# A helical minibinder against a Lokiarchaeota reverse transcriptase-like protein

Charged side chains and exposed backbone are already well served by water, and a binder must repay the cost of displacing it. That was the problem at this site on a reverse transcriptase-like protein from a Candidatus Lokiarchaeota archaeon, where helices and strands presented flexible polar groups among scattered nonpolar ones. All structures and outcomes here were computed, not measured.

Target sequence: MVEPLKIYIDGASRGNPGPASCAYLIQKDGKIIKKEARFLGKKTNNEAEYHGIIMALTRAKKYTNDIVYLHSDSQLAIRQLKGEYKVRAANLRMLFNRVKNLLENFENYKLFHLNRDDEFIKICDKMCNDTLDSQGF

Starting binder, 64 residues: NFEDLSESEQNKVEDIEDIIKEIEKYLKNGEKFGLSKKEIADLVAELFAEIANIAEQLKKELAQ

Computed backbone of the complex, before any changes:
Amino acid sequence: MVEPLKIYIDGASRGNPGPASCAYLIQKDGKIIKKEARFLGKKTNNEAEYHGIIMALTRAKKYTNDIVYLHSDSQLAIRQLKGEYKVRAANLRMLFNRVKNLLENFENYKLFHLNRDDEFIKICDKMCNDTLDSQGF
Amino acid sequence: NFEDLSESEQNKVEDIEDIIKEIEKYLKNGEKFGLSKKEIADLVAELFAEIANIAEQLKKELAQ
């Protein structure tokens, strides 16, 4: 049995739109094996979340081509990616399509909506805020 | 040489390459995806801004 890579995402924006960041962590066998954050410039909260997913899946390709579990506290992003909500805005549709293409790199994937109180989601939230703080926002 | 870059620097180069592929896709096929010419121009401008942001961060890393 192949153990899945577990990916946790957060995006933050101070203003909507405003200065934004994204972060992810990759967990395997109970250990965080990779984490990364990035300043995005001016973005909405939804755009920041999608950028976090894109960055995480791009990096996950280096660790597996098999099974990934993607976790986000964005109900909108998760439901859009599951095909339950339409993505009408052109900018979000572009980011959505980038995620769908990246997901094709994996044999299988699952998408989970988690509460903001989740331990790993909170770590990603802190990384986002630290990134914005370091930029003077 | 790409192989001499740190992992972080390599990641940024690869991210830029991926965004360039997205720009080419929208320039060649955007109307097939149902986008107006204005929407294509706006999206391509957004993608170039993303490249510029990553490149600025890469430049700072290389200067260290």
């Amino acid at each position: 049995m192949v153990e899945p890579l577990k990916i946790y995402i957060d995006g933050a924006s101070r203003g909507n739109p405003g200065p934004a960041s994204c972060a992810y962590l990759i967990q395997k066998d109970g250990k965080i094996i990779k984490k990364e954050a990035r300043f995005l410039g001016k973005k909405t909260n939804n755009e920041a979340e999608y950028h976090g997913i894109i960055m995480a899946l791009t990096r996950a390709k280096k660790y597996t081509n098999d099974i990934v579990y993607l976790h986000s506290d964005s109900q909108l992003a998760i439901r859009q990616l599951k095909g339950e909500y339409k993505v009408r805005a052109a900018n979000l549709r572009m980011l959505f399509n980038r995620v769908k293409n990246l997901l094709e790199n994996f044999e299988n994937y699952k998408l989970f909506h988690l509460n903001r109180d989740d331990e790993f989601i909170k770590i990603c939230d802190k990384m986002c805020n630290d990134t914005l703080d370091s930029q003077g926002f | 040489n790409f192989e001499d870059l740190s992992e972080s620097e390599q990641n940024k180069v690869e991210d830029i390459e991926d965004i360039i592929k997205e720009i080419e896709k929208y320039l060649k096929n955007g109307e097939k995806f149902g986008l107006s010419k204005k929407e294509i121009a706006d999206l391509v401008a957004e993608l170039f801004a993303e490249i510029a942001n990553i490149a600025e961060q890469l430049k700072k890393e290389l200067a260290q």

In each step, a script made a substitution in the parent sequence, the best design up to that point, and the variant was compared with that parent.

## Binder positions around target Arg98

Step 1 was Tyr26Phe in binder helix 1, where the tyrosine only grazed target Asn97. The predicted effect on binding was detrimental, and the tyrosine stayed. The phenylalanine lay against target Arg98 and Asn101, and binder Asp18 and Lys25 gained contacts, but binder Glu22, Asn53 and Ile54 lost interactions. Those scattered losses may have outweighed the new packing.

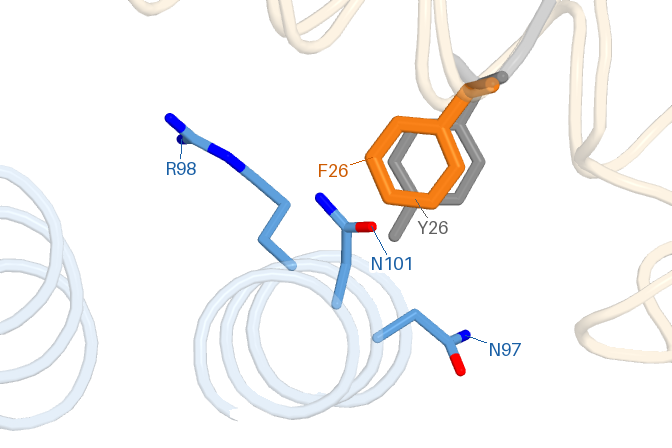
Tyr26Phe near target Asn97, Arg98 and Asn101, with the old binder laid onto the new pose, the old side chain gray, the new one orange and target residues blue. Throughout, dashed lines are the polar contacts of just the one model drawn; some don't hold up in repeat predictions, and the text doesn't count them.

Step 2, Ile19Thr, replaced a helix 1 residue in marginal contact with target Arg98. The prediction placed it above the parent sequence, and it was carried forward. The smaller, more polar threonine had no persistent target contact, and binder Glu22 stopped packing against target Arg98. These contacts did not explain the gain.

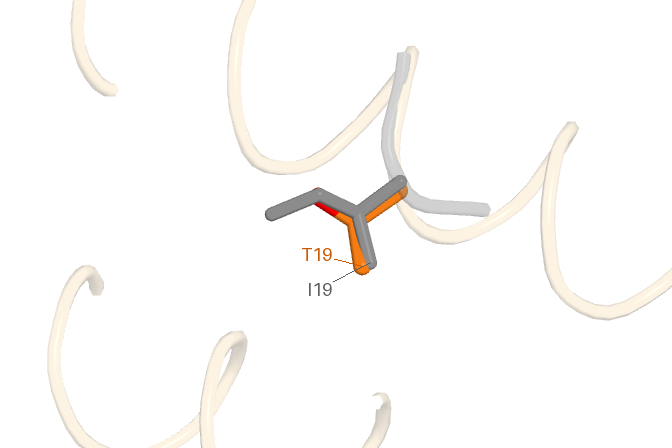
Ile19Thr, with the old binder laid onto the new pose and no target residue near enough to draw.

Step 3 made Leu47His in helix 2, where the leucine brushed target Arg98. Predicted affinity was lower than the parent's, so leucine remained. Histidine touched that arginine just as lightly, but the pose shifted: binder Asn11 moved from target Lys34 and Glu36 toward Arg59 and Lys62, and binder Glu14 lost its salt bridge to target Arg59. A rigid, polar ring may have fitted poorly in the original arrangement.

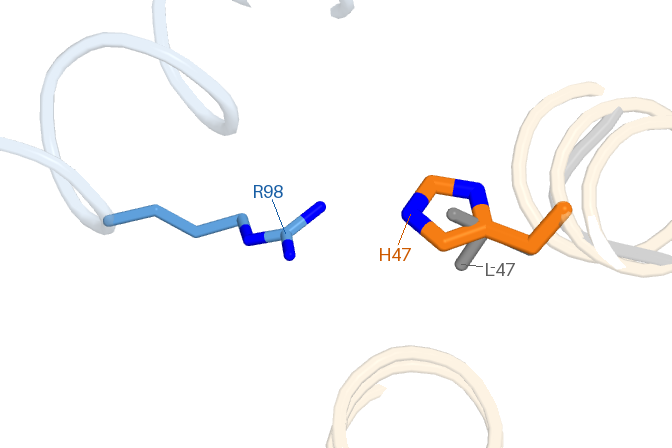
Leu47His beside target Arg98, with the old binder laid onto the new pose.

Step 4 was Tyr26Gln. In the current parent, the tyrosine rested on target Arg98 and hydrogen-bonded to target Asn101. The computed effect on binding was unfavorable, and the substitution was dropped. Glutamine held no lasting contact, and binder Glu22 lost its salt bridge to target Arg98. Together with the phenylalanine result, this suggested that the position benefited from having both a ring and a polar tip.

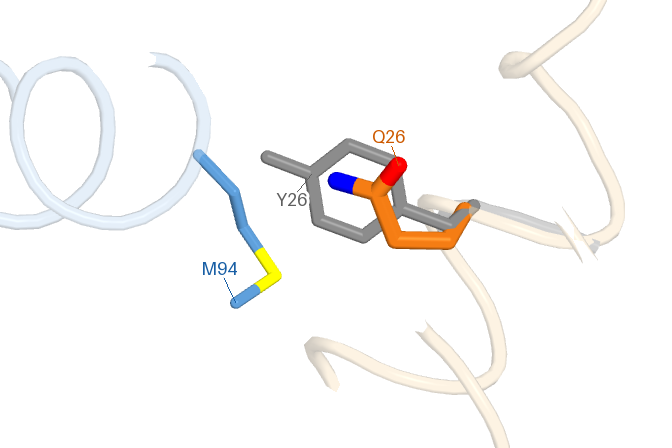
Tyr26Gln with target Met94, the old binder laid onto the new pose.

## Helix 1 opposite target Arg59

Step 5, Asp15His, changed an aspartate that formed salt bridges with target Arg38 and Arg59, packed against the former and sat near the like charge of target Glu36. Modelling placed the variant below the parent sequence, which was retained. Histidine settled against target Met55 without the salt bridges. That packing probably could not replace a carboxylate shared between arginines.

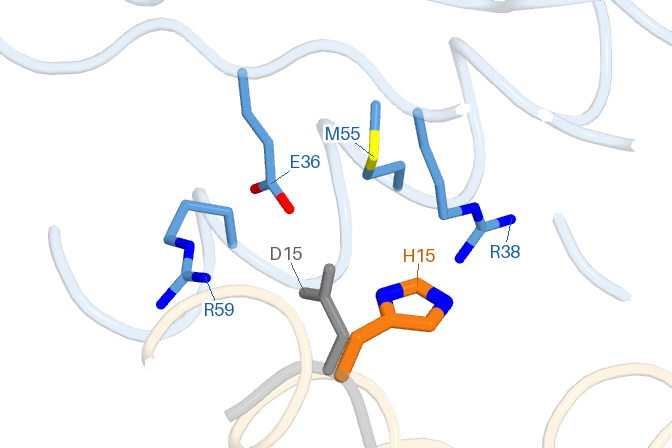
Asp15His among target Glu36, Arg38, Met55 and Arg59.

Step 6 was Glu14Asp, next door, where the glutamate both leaned on target Arg59 and paired with its charge. Expected affinity was similar to the parent's, and the change was not adopted. Aspartate kept the salt bridge but gave up the packing, suggesting that the extra methylene contributed little.

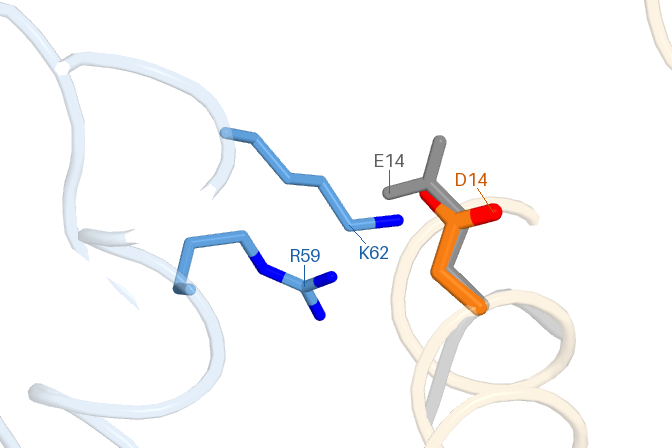
Glu14Asp with target Arg59 and Lys62.

## Along binder helix 2

Step 7 made Asn53Gln, at a residue hydrogen-bonded to the backbone of target Phe39, in a strand. The modelled effect on binding was detrimental, and asparagine was kept. Glutamine bonded to the backbone of target Leu40 instead. Backbone groups have little freedom to follow a partner, so the longer amide may have been forced into a less favorable geometry.

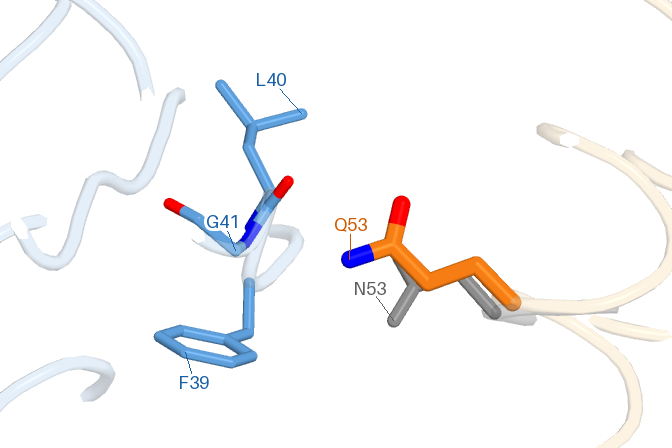
Asn53Gln beside target Phe39, Leu40 and Gly41.

Step 8, Asp42Glu, lengthened a side chain that had no stable partner on the target. The calculation put it about level with the parent sequence, which stayed unchanged. Glutamate just reached target Met94, and binder Gln57 gained packing against target Phe39. Neither contact appeared to add much.

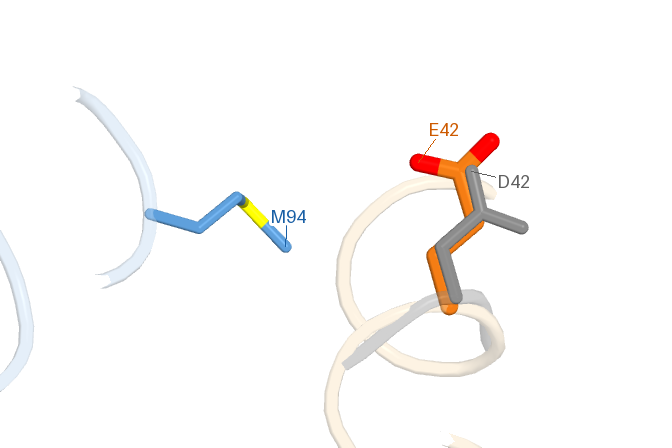
Asp42Glu near target Met94.

## Toward the two ends of helix 1

Step 9 was Asn11Asp. The asparagine hydrogen-bonded to target Lys34, lay against target Glu36 and bonded through its own backbone to target Arg59. Predicted affinity was higher, and the variant became the parent sequence, with Thr19 retained. Aspartate turned the lysine contact into a salt bridge and preserved the others. Adding that charge pair with almost no change in shape probably outweighed repulsion from target Glu36.

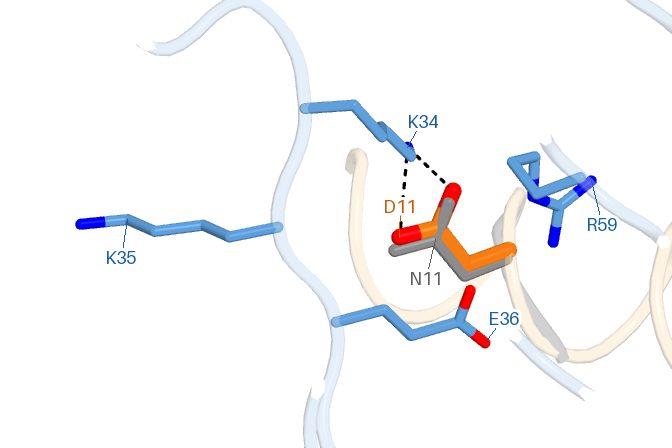
Asn11Asp with target Lys34, Lys35, Glu36 and Arg59.

Step 10, Phe33Lys, replaced a ring that skimmed target Asn101. The predicted effect on binding was about neutral, and phenylalanine stayed. The new lysine formed a salt bridge with target Glu104, while binder Lys25 came near the like charge of target Lys61. These effects may have cancelled, or an ion pair at the rim may have been worth little.

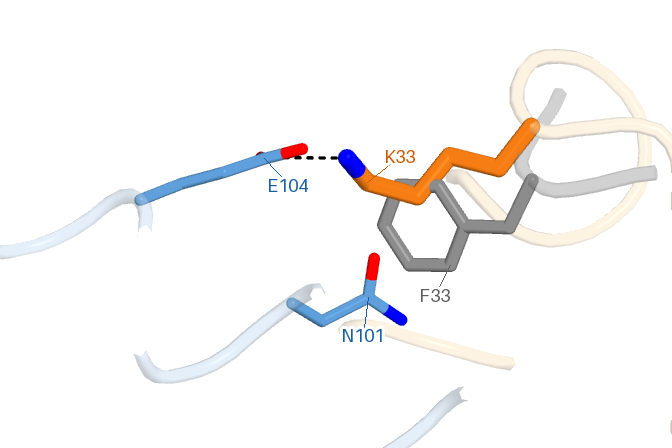
Phe33Lys near target Asn101 and Glu104.

## Helix 2 from target Phe39 to Met94 and Arg98

Step 11 was Asn53Phe, at the amide that bonded to the backbone of target Phe39. The prediction ranked it below the parent sequence, and it was discarded. The ring spread over target Phe39, Leu40 and Gly41 but could not supply the hydrogen bond, and target Lys62 switched from binder Asp18 to Glu14. As with glutamine, loss of the original backbone bond was a plausible cause.

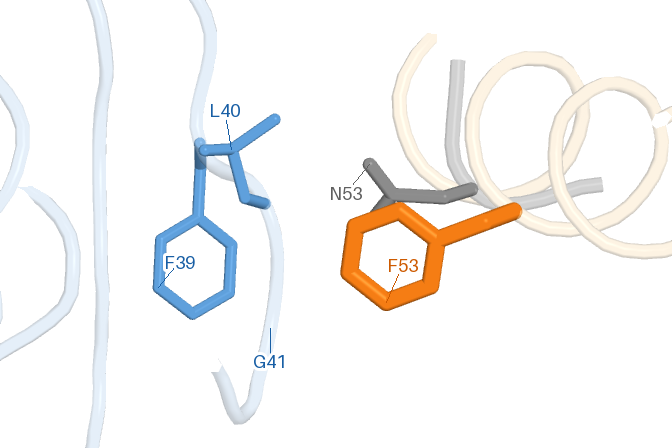
Asn53Phe against target Phe39, Leu40 and Gly41.

Step 12 made Leu43Lys, where the binder's leucine nestled against target Met94 and Arg98. Computed affinity was lower, leaving the parent in place. The lysine kept only the methionine contact, and the pose moved. Binder Asp11 gained salt bridges to target Arg59 and Lys62 but lost its backbone bond, and binder Glu14 lost its pairing with target Arg59. A positive charge probably suited this spot beside an arginine less well than a nonpolar group did.

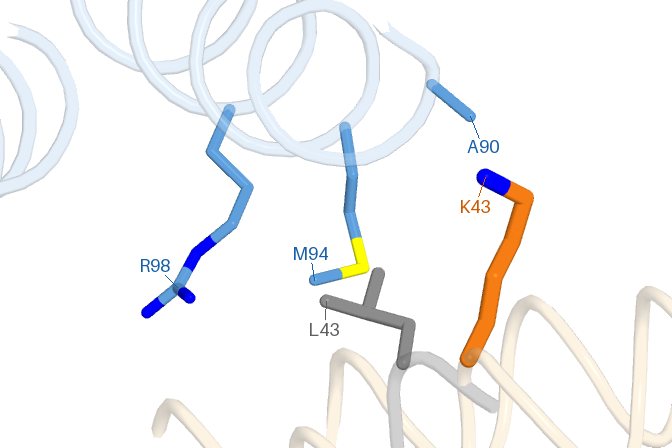
Leu43Lys with target Ala90, Met94 and Arg98.

Step 13 was Leu47Met, at the leucine that still only brushed target Arg98. The computed effect on binding was favorable, and Met47 joined Asp11 and Thr19 in the parent sequence. Methionine packed against that arginine, as did binder Glu22, while binder Tyr26 and the backbone of binder Phe33 gained hydrogen bonds to target Asn97. A flexible, unbranched nonpolar chain probably reached the arginine more easily than leucine or histidine had.

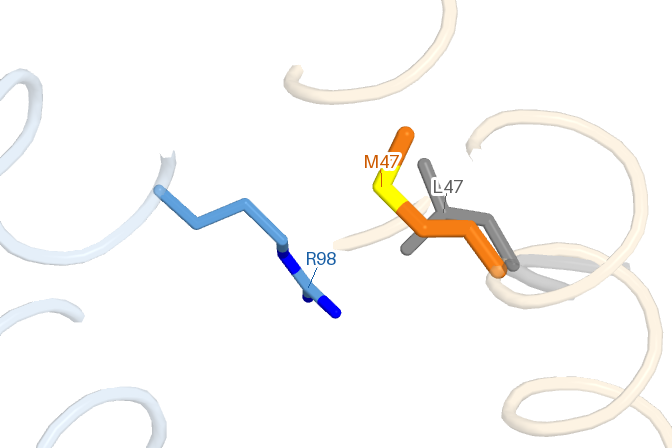
Leu47Met beside target Arg98.

## The target strand around Arg38 and Phe39

Step 14, Asp15Gln, exchanged the helix 1 aspartate that bridged target Arg38 and Arg59 near Glu36. Modelling put it below the parent sequence, and aspartate remained. Glutamine hydrogen-bonded to target Glu36 and Arg38 and rested on the latter, but the salt bridges were gone, as were the backbone bonds from binder Asp11 and Phe33. Relief of the nearby repulsion apparently did not repay the lost charge pairing.

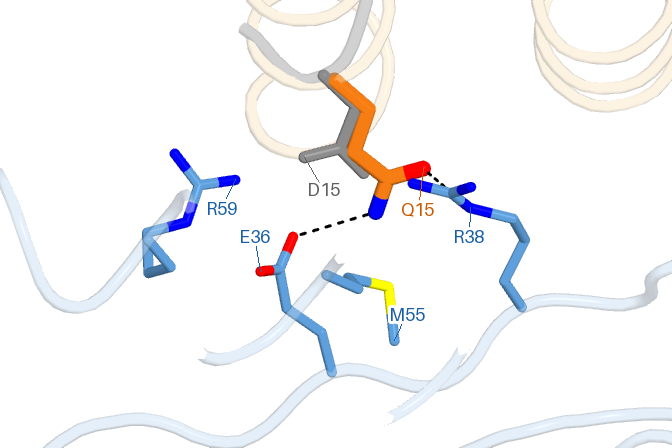
Asp15Gln among target Glu36, Arg38, Met55 and Arg59.

Step 15 repeated Asn53Phe in the parent carrying Met47, where the asparagine still bonded to the backbone of target Phe39. Predicted affinity was lower, and the parent was kept. The ring again covered target Phe39, Leu40 and Gly41, and this time binder Asp11, Tyr26 and Phe33 also lost hydrogen bonds. The distant changes differed between the two attempts, which pointed to the missing strand bond as the shared cause.

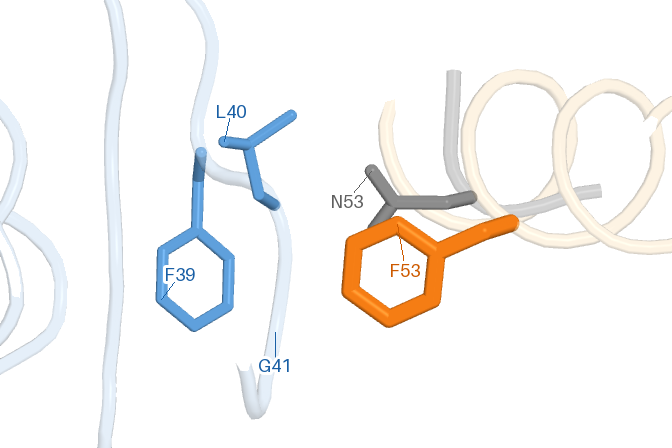
Asn53Phe alongside target Phe39, Leu40 and Gly41.

Step 16 was Asp15Lys, reversing the charge that lay near target Glu36 and paired with target Arg38 and Arg59. The predicted effect on binding was strongly detrimental, and the variant was set aside. Lysine formed no salt bridge and ended up near the like charge of target Arg98, while binder Asp11 lost its backbone bond and binder Asn53 its bond to the strand. Repulsion added to lost attraction probably explained why this cost more than histidine or glutamine had.

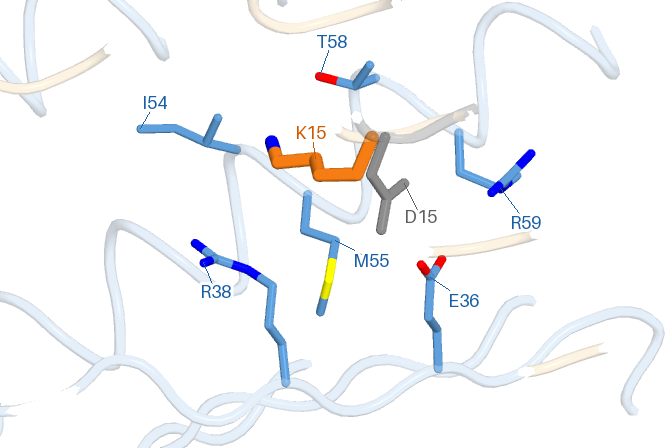
Asp15Lys with target Glu36, Arg38, Ile54, Met55, Thr58 and Arg59.

## The whole interface

The best design carried Asn11Asp, Ile19Thr and Leu47Met. It was predicted to bind far better than the starting binder, and its interface was modelled with confidence.

Final sequence: NFEDLSESEQDKVEDIEDTIKEIEKYLKNGEKFGLSKKEIADLVAEMFAEIANIAEQLKKELAQ

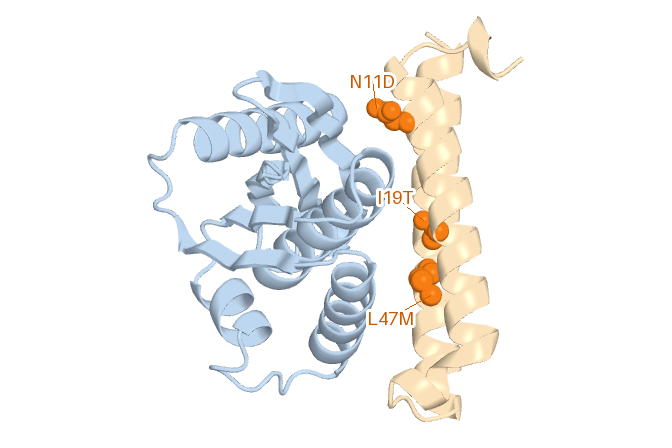
The final complex, with the target pale blue, the binder pale orange and the side chains that differ from the start as orange spheres.

The predictions favored an acidic face on binder helix 1. The clearest cases were Asp15, between target Arg38 and Arg59, and Asp11, opposite target Lys34, while position 14 accepted either acid. Binder Glu7, Asp18 and Glu22, with Glu39 and Glu46 on helix 2, also formed salt bridges but were never varied.

Around target Met94 and Arg98, the predictions favored packing from binder Leu43 and a flexible Met47, with Tyr26 supplying both a ring and a hydroxyl. At the backbone of target Phe39 they favored the short amide of binder Asn53. Threonine was preferred to isoleucine at binder position 19 for no evident reason, and the substitutions tried at 33 and 42 made little difference.

The changes to avoid in the binder, by these predictions, were loss of the acid at 15 and above all its reversal, lysine at 43, histidine at 47, loss of the ring or hydroxyl at 26, and a longer amide or an aromatic ring at 53.